# Editing a minibinder against an LprI-like domain

A tyrosine sat in a loop of this binding site, offering a partner both an aromatic ring and hydrogen bonds. It belonged to the target, a lysozyme inhibitor LprI-like N-terminal domain-containing protein from Enterobacterales, and the partner was an 84-residue helical minibinder. All structures and outcomes here came from computer prediction, and real binding may differ.

Target sequence: MKLFSVLSFFIILISASDKDKKNTNEIIEKCMNIKYSPDVIDCMMKKEKETKKAYNKEFEAYLKSELNQDEISRDKESFTKLAREAKEGWDLYSENECLAEAASYEKNNDGYNATYNICLIEKNTQRINYYKEHKH

Starting binder: MEEEILAELVRKLRSIGPPSQAIGHAIVLSQVVAAEDKDELREVAREAPRFLGNLSEEEAEELLEIMLRYGDARDRARRRRRRR

Predicted complex (target, then binder):
Amino acid sequence: MKLFSVLSFFIILISASDKDKKNTNEIIEKCMNIKYSPDVIDCMMKKEKETKKAYNKEFEAYLKSELNQDEISRDKESFTKLAREAKEGWDLYSENECLAEAASYEKNNDGYNATYNICLIEKNTQRINYYKEHKH
Amino acid sequence: MEEEILAELVRKLRSIGPPSQAIGHAIVLSQVVAAEDKDELREVAREAPRFLGNLSEEEAEELLEIMLRYGDARDRARRRRRRR
């Protein structure tokens, strides 16, 4: 296996991850400055709920937009089914990955909760951006 | 200078937990920078285990000491700027 091929692969993955982390940091920056520790976690949970709601809303807007285009084949039922199954797969992937990222902390530690929620905010934001870019 | 003391704090935080706990380190550092006086810095130190995991008494005392030195250096720098 050639060294250049491995380095190119890592560089590409890092760049994609950095963009989504920048978006996540913009969302949570206010939370991280809060002085009272339980309020930090409550702020992050609120932001996760807000981005989750936006993610679900943006999915429905994406689905409606794709179904309203000129008749793409006729398999609107199959598209809808597969799109919803893909969303369910993303939700499961996101949950498991974010629990794994938080696992360096004990579950009752606020570092666990912060890491888990920030990870989910990032996942929610990734899909919001995906749906917006693929509408129409 | 207060920036050098913050760098010392970063190195100390990294010695307490693994790199995978970077979010906890970032929260503690953000709270230190946001603290307005030494009483707030003492509160940050008291609450730090919530984001860093269990700290020994020695580790907690070391973090507090670094944070208070940062506060002193920041207060001195603020006094110099106000005299200009």

In the starting model, the binder's S20, Q21 and G24 hydrogen-bonded to that tyrosine, target Y105, or its neighbor S104. Binder helix 2 lay across hydrophobic side chains, while helix 3 reached the target's K35, S37 and D110. Every edit below was to the binder, and each variant was made from and compared with the baseline, the best design up to then.

Variant 1. A26L/Q31L changed helix 2, where A26 grazed target M32 and Q31 hydrogen-bonded to the backbone of target I34. The predicted effect on affinity was detrimental. No reliable pose emerged. Leucine cannot replace glutamine's side-chain hydrogen bond, and it may have crowded position 26, but either edit could have been responsible.

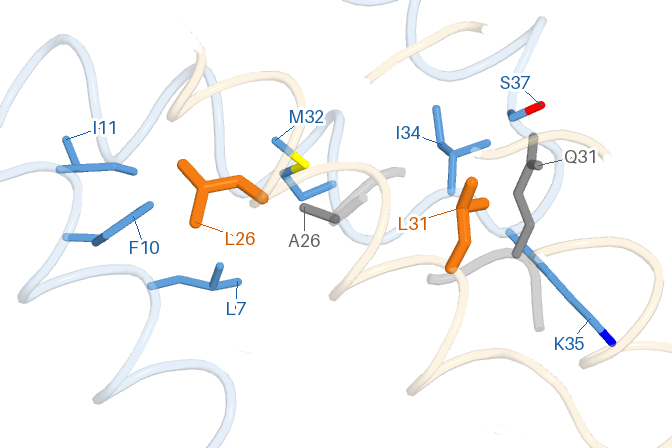
A26L/Q31L near target F10, M32 and I34, with old side chains gray, new ones orange and target residues blue. The close-ups each come from a single predicted structure, whose polar contacts are dashed; the text counts only contacts that most of the models share.

Variant 2. F51L replaced a helix 3 ring that rested against target S37, V40 and D110. With this edit introduced, binding was predicted to weaken. The model could not place the binder with confidence, suggesting that in this background the smaller side chain supplied too little contact.

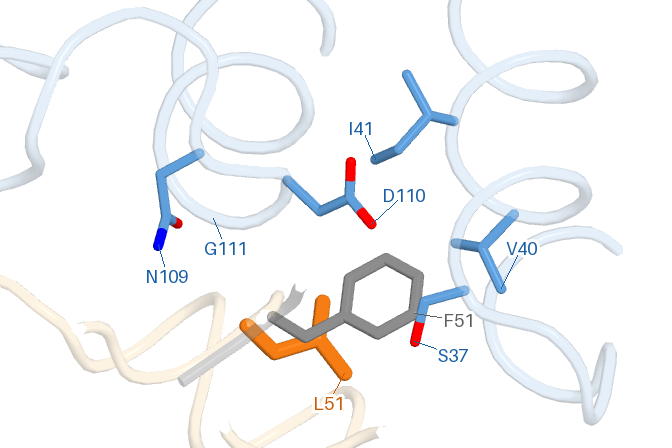
F51L beside target S37, V40 and D110.

Variant 3. S30R/V33E/E36D altered helix 2 and the following loop. S30 touched target M32 and hydrogen-bonded to its backbone and to N33, V33 had no lasting contact, and E36 formed a salt bridge with target K35. The variant was expected to surpass the baseline, and it became the new one. R30 kept the M32 packing and N33 bond and added a salt bridge to target E29. D36 still paired with K35, and E33 stayed off the interface. Arginine's reach may have helped, though no edit was tested alone and some packing was lost at target K35, P38 and V40.

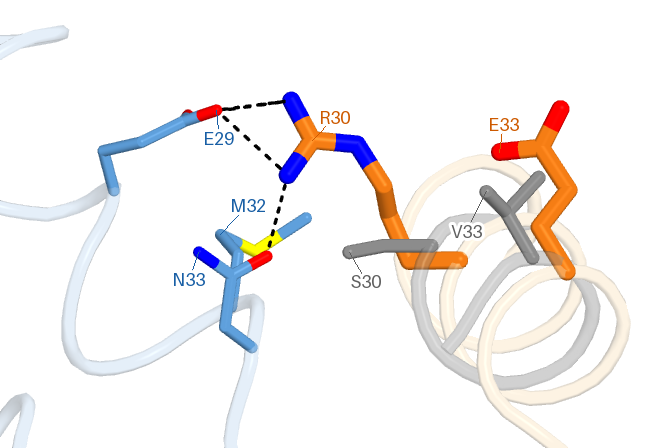
S30R/V33E with target E29, M32 and N33.

Variant 4. Q31R/A34V/F51E spanned helices 2 and 3. Q31 now bonded to the backbone of target K35, A34 brushed that lysine, and F51 lay against target S37, I41 and D110. The set was predicted to be strongly unfavorable for binding. It gave no dependable pose, and a glutamate beside the acidic D110 was one plausible cause.

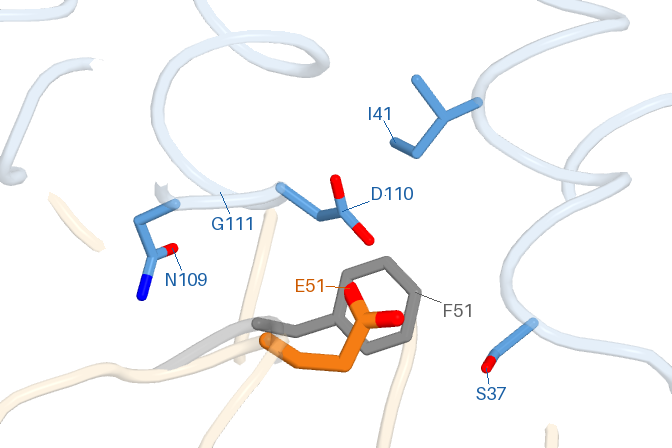
F51E, laid onto the earlier design's pose, near target S37, I41 and D110.

Variant 5. I27E/E40A/E47D changed helix 2's contact with target M32, helix 3's salt bridge to K35 and a faint touch on S37, respectively. The expected effect on affinity was severely detrimental. The binder had no clear placement. Putting a charge against methionine and removing an ion pair could each have been costly.

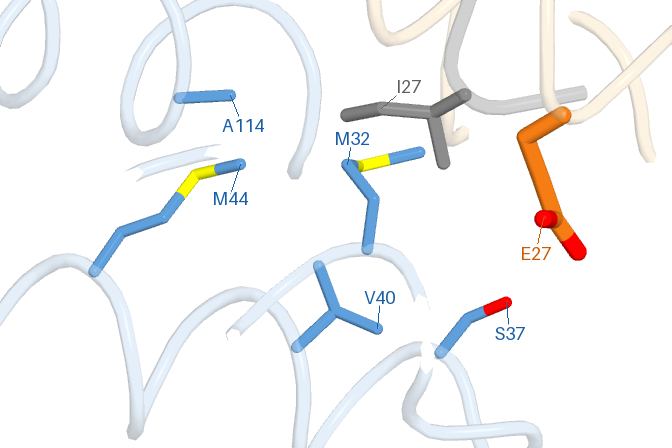
I27E among target M32, V40 and M44.

Variant 6. R30N/A34R/N54D replaced the arginine touching target E29, M32 and N33, the alanine skimming K35, and a loop residue just reaching target E106. With these edits, binding was predicted to weaken. N30 only grazed M32 and N33, and D54 had no stable partner. R34 gained contacts with N33 and K35, but these apparently did not make up for the losses.

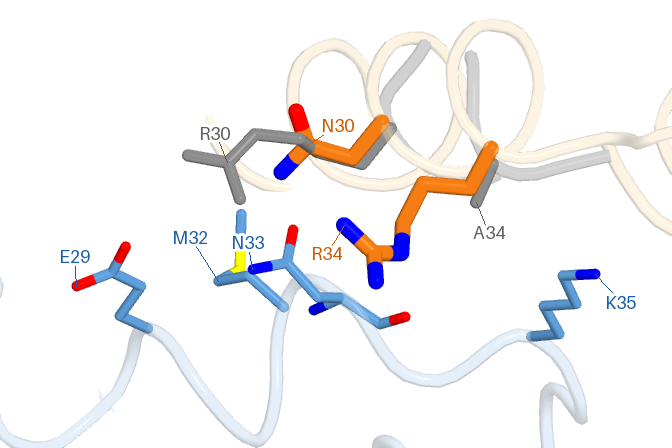
R30N/A34R around target E29, M32, N33 and K35.

Variant 7. D36P/F51Y changed the loop aspartate paired with target K35 and the ring against target S37, I41 and D110. The variant was expected to fall far short of the baseline. Its pose was unresolved. Proline removes the charge and constrains the backbone, while tyrosine's hydroxyl needs room and a partner, so both were suspects.

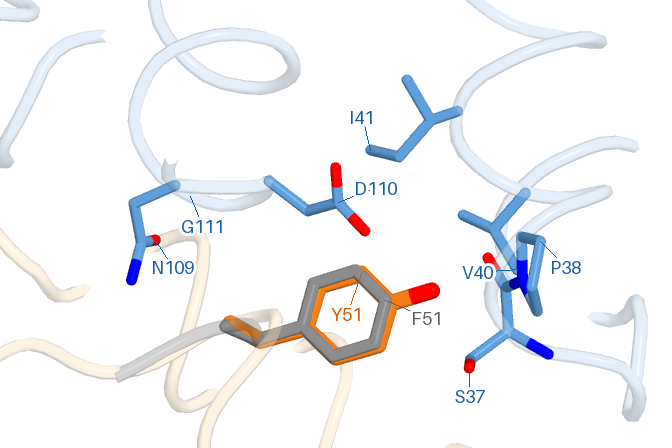
F51Y, laid onto the earlier design's pose, near target S37, I41 and D110.

Variant 8. A34L enlarged the helix 2 residue that had barely reached target K35. The edit was predicted to be favorable for binding and entered the baseline. L34 settled against target N33 and K35, although binder R30 lost its salt bridge to target E29. Polar residues have nonpolar portions too, and leucine probably covered surface that alanine left open.

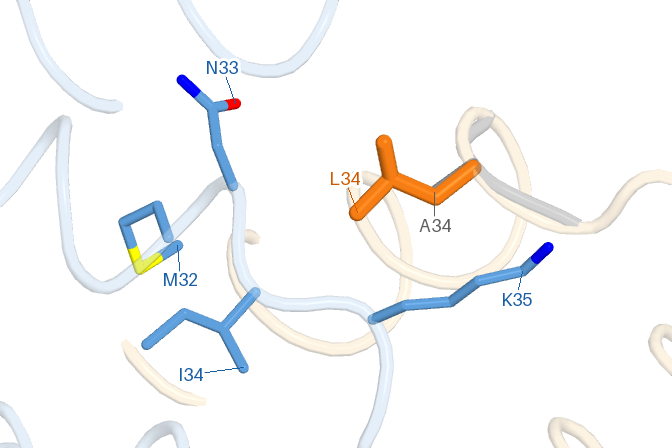
A34L beside target N33 and K35, with the old binder laid onto the new pose.

Variant 9. Q31I/R50Q changed two polar contacts. Q31 bonded to the backbone of target I34 and leaned on S37, while R50 in helix 3 formed a salt bridge with target D110 and backbone hydrogen bonds to N109, D110 and G111. The computed effect on affinity was heavily detrimental. I31 merely brushed S37, whereas Q50 kept the backbone bonds and lost the salt bridge. Either loss might have mattered, and this variant could not separate them.

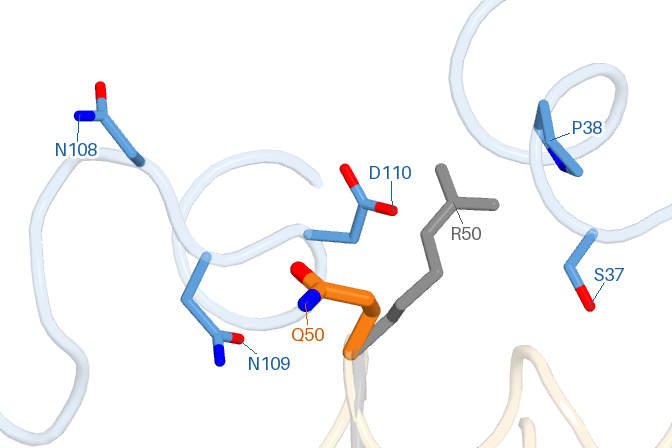
R50Q next to target N109 and D110.

Variant 10. E3H altered a helix 1 residue in marginal contact with target M1 and K2. With it, binding was predicted to stay about the same, and the baseline stood. H3 found no steady partner, so the original contact probably contributed little.

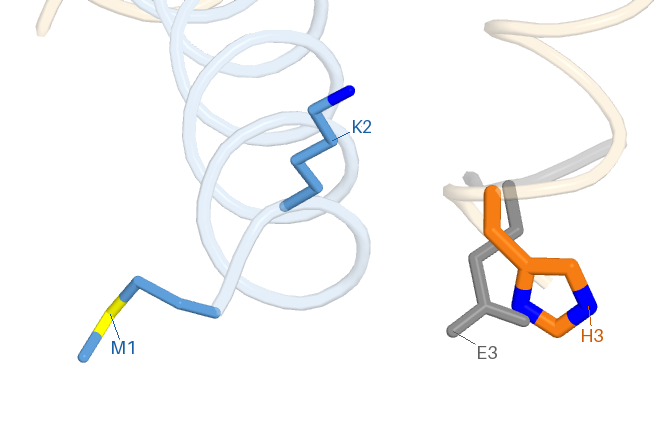
E3H near target M1 and K2.

Variant 11. E3K/V10I/L34M changed that same glutamate, a helix 1 valine with no regular target contact, and the leucine against target N33 and K35. The variant was expected to roughly equal the baseline and was not kept. K3 and I10 made no lasting contacts, while M34 covered the same residues as leucine, suggesting that either hydrophobic side chain could serve.

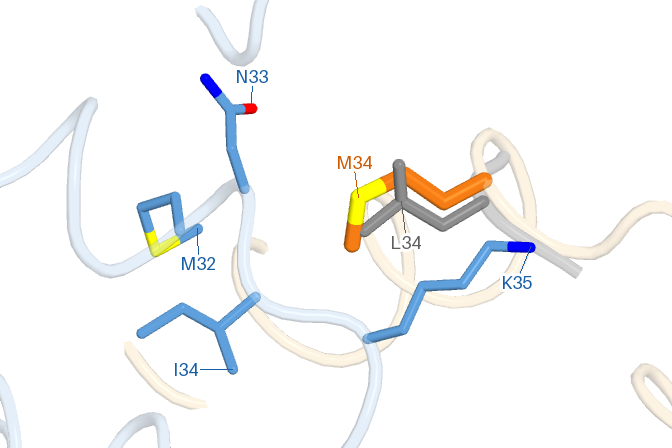
L34M beside target N33 and K35.

Variant 12. R30E/L34A/E47S replaced the arginine on target M32 and N33, the leucine on N33 and K35, and a glutamate grazing S37. Together the edits were predicted to be very unfavorable for binding. No trustworthy pose remained. Alanine undid an earlier gain, and E30 may also have been repelled by target E29.

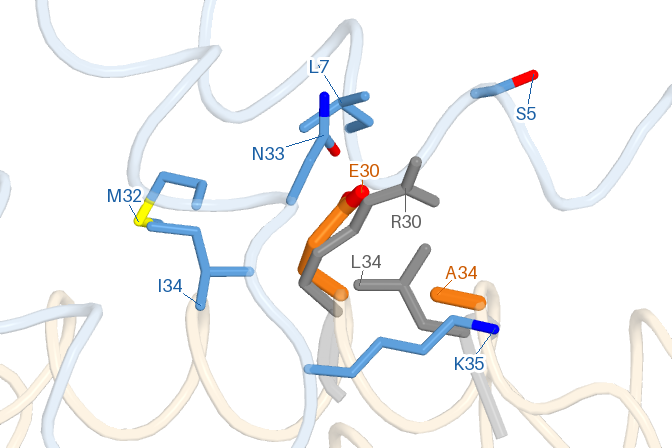
R30E/L34A near target M32, N33 and K35.

Variant 13. A7E/F51L combined a helix 1 position lacking steady contacts with the ring on target S37, I41 and D110. The predicted effect on affinity was beneficial, and both edits were carried forward. The pose shifted: L51 met S37 and D110, binder Q31 gained a bond to the backbone of target Y36, and binder P49 lost its bond to target N109. E7 had no consistent partner. F51L alone had fared worse in variant 2, so its value seemed to depend on the earlier edits or on A7E.

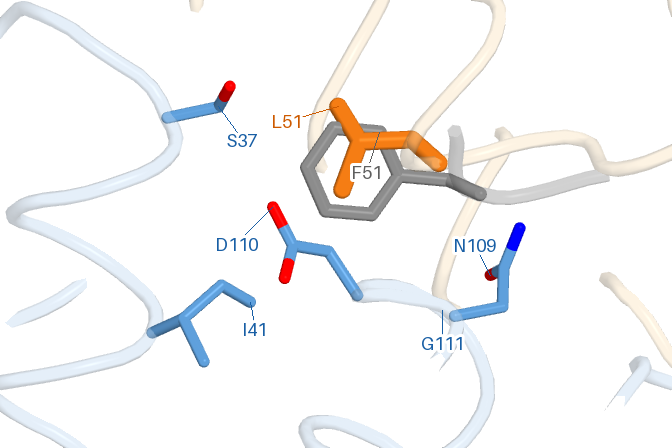
F51L with target S37, I41 and D110.

Variant 14. L29V shortened a helix 2 residue with no persistent target contact. With this edit, binding was expected to remain much the same. V29 also stayed clear of the target, which likely explained the indifference, and leucine was retained.

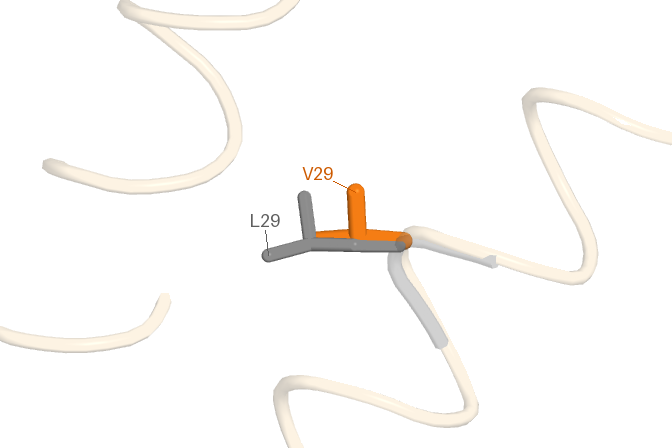
L29V, with no target residue close enough to draw.

Variant 15. V10A/E43R/R50Q changed the noncontacting helix 1 valine, a helix 3 glutamate skimming target Y36, and the arginine paired with target D110. The variant was predicted to match the baseline, which stayed in place. A10 remained out of contact, R43 bonded to the backbone of target K35, and Q50 kept backbone bonds to N109 and D110 without the salt bridge. That bridge thus looked dispensable, pointing toward Q31I in variant 9, although R43 could have compensated here.

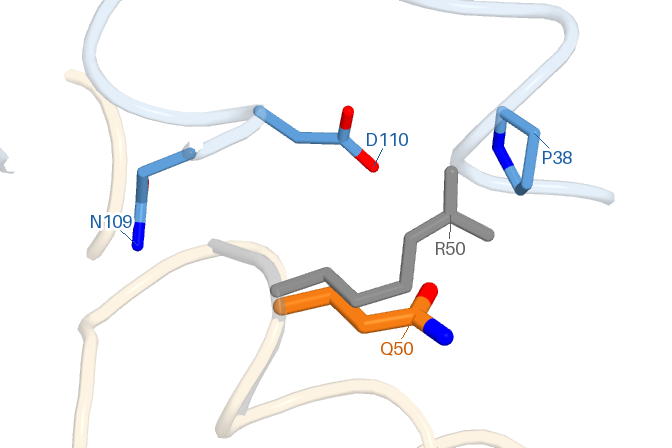
R50Q near target P38, N109 and D110.

Variant 16. I23L/Q31E edited helix 2, where I23 nestled against target A114, T115 and I118 and Q31 bonded to the backbones of target I34 and Y36. The pair was predicted to be sharply unfavorable for binding. The model offered no convincing pose. Glutamate lacks the amide group that donates hydrogen bonds to backbone carbonyls, and leucine's different branching may have fitted poorly.

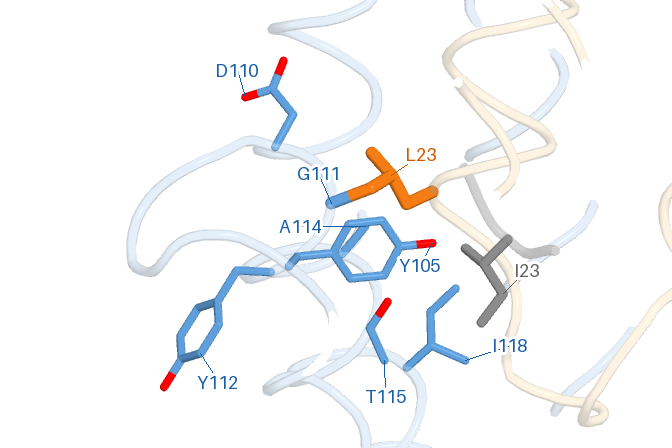
I23L among target A114, T115 and I118.

Variant 17. R50K swapped the arginine that held a salt bridge to target D110 and backbone bonds to N109, D110 and G111. The expected effect on affinity was beneficial, making this the new baseline. K50 still lay against D110 and kept the backbone bonds to D110 and G111, but lost the salt bridge and the N109 bond. Binder I23 gained contact with target L13. These contacts did not clearly explain the improvement.

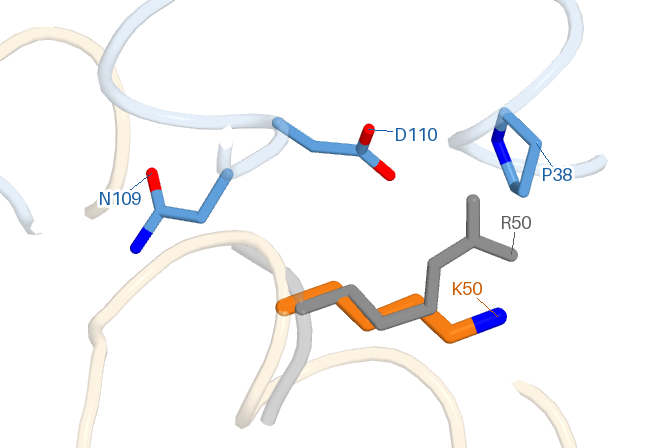
R50K beside target P38, N109 and D110.

Variant 17 was the best design overall, carrying A7E/S30R/V33E/A34L/E36D/R50K/F51L. It was predicted to bind far better than the start, with a confidently modelled interface.

Final binder: MEEEILEELVRKLRSIGPPSQAIGHAIVLRQVELADDKDELREVAREAPKLLGNLSEEEAEELLEIMLRYGDARDRARRRRRRR

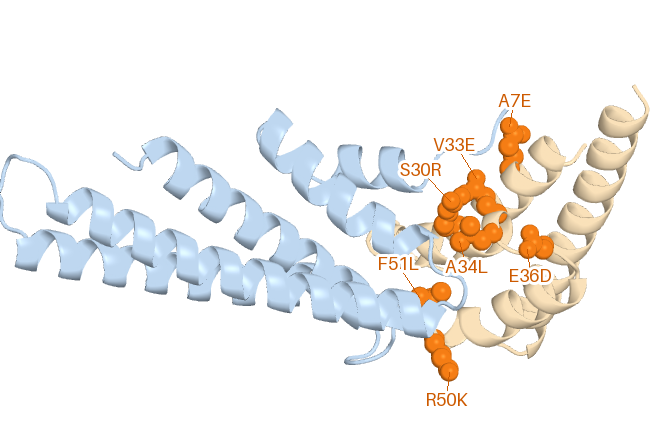
The final complex, with the target pale blue, the binder pale orange and side chains that differ from the start as orange spheres.

For this target, the predictions favored hydrophobic contacts along binder helix 2: I23 against target L13, A114, T115 and I118, I27 against M32, and leucine or methionine at 34 over N33 and K35. They also favored a long arginine at 30, across target M32 and N33, and glutamine at 31 to bond with the target backbone. Every variant that replaced Q31 fared worse, though each carried other edits. The binder's S20, Q21 and G24 held target S104 and Y105 in the final model but were never varied.

The best models kept acids at binder positions 36 and 40, facing target K35. Near target D110, they favored lysine at 50, with backbone bonds persisting where the salt bridge did not, and a nonpolar residue at 51, whose best size depended on context. Binder positions 3, 10 and 29 looked tolerant. The edits to avoid, judging from combined variants, were acids at 27, 30, 31 or 51, proline at 36, and any that stripped Q31 of its amide.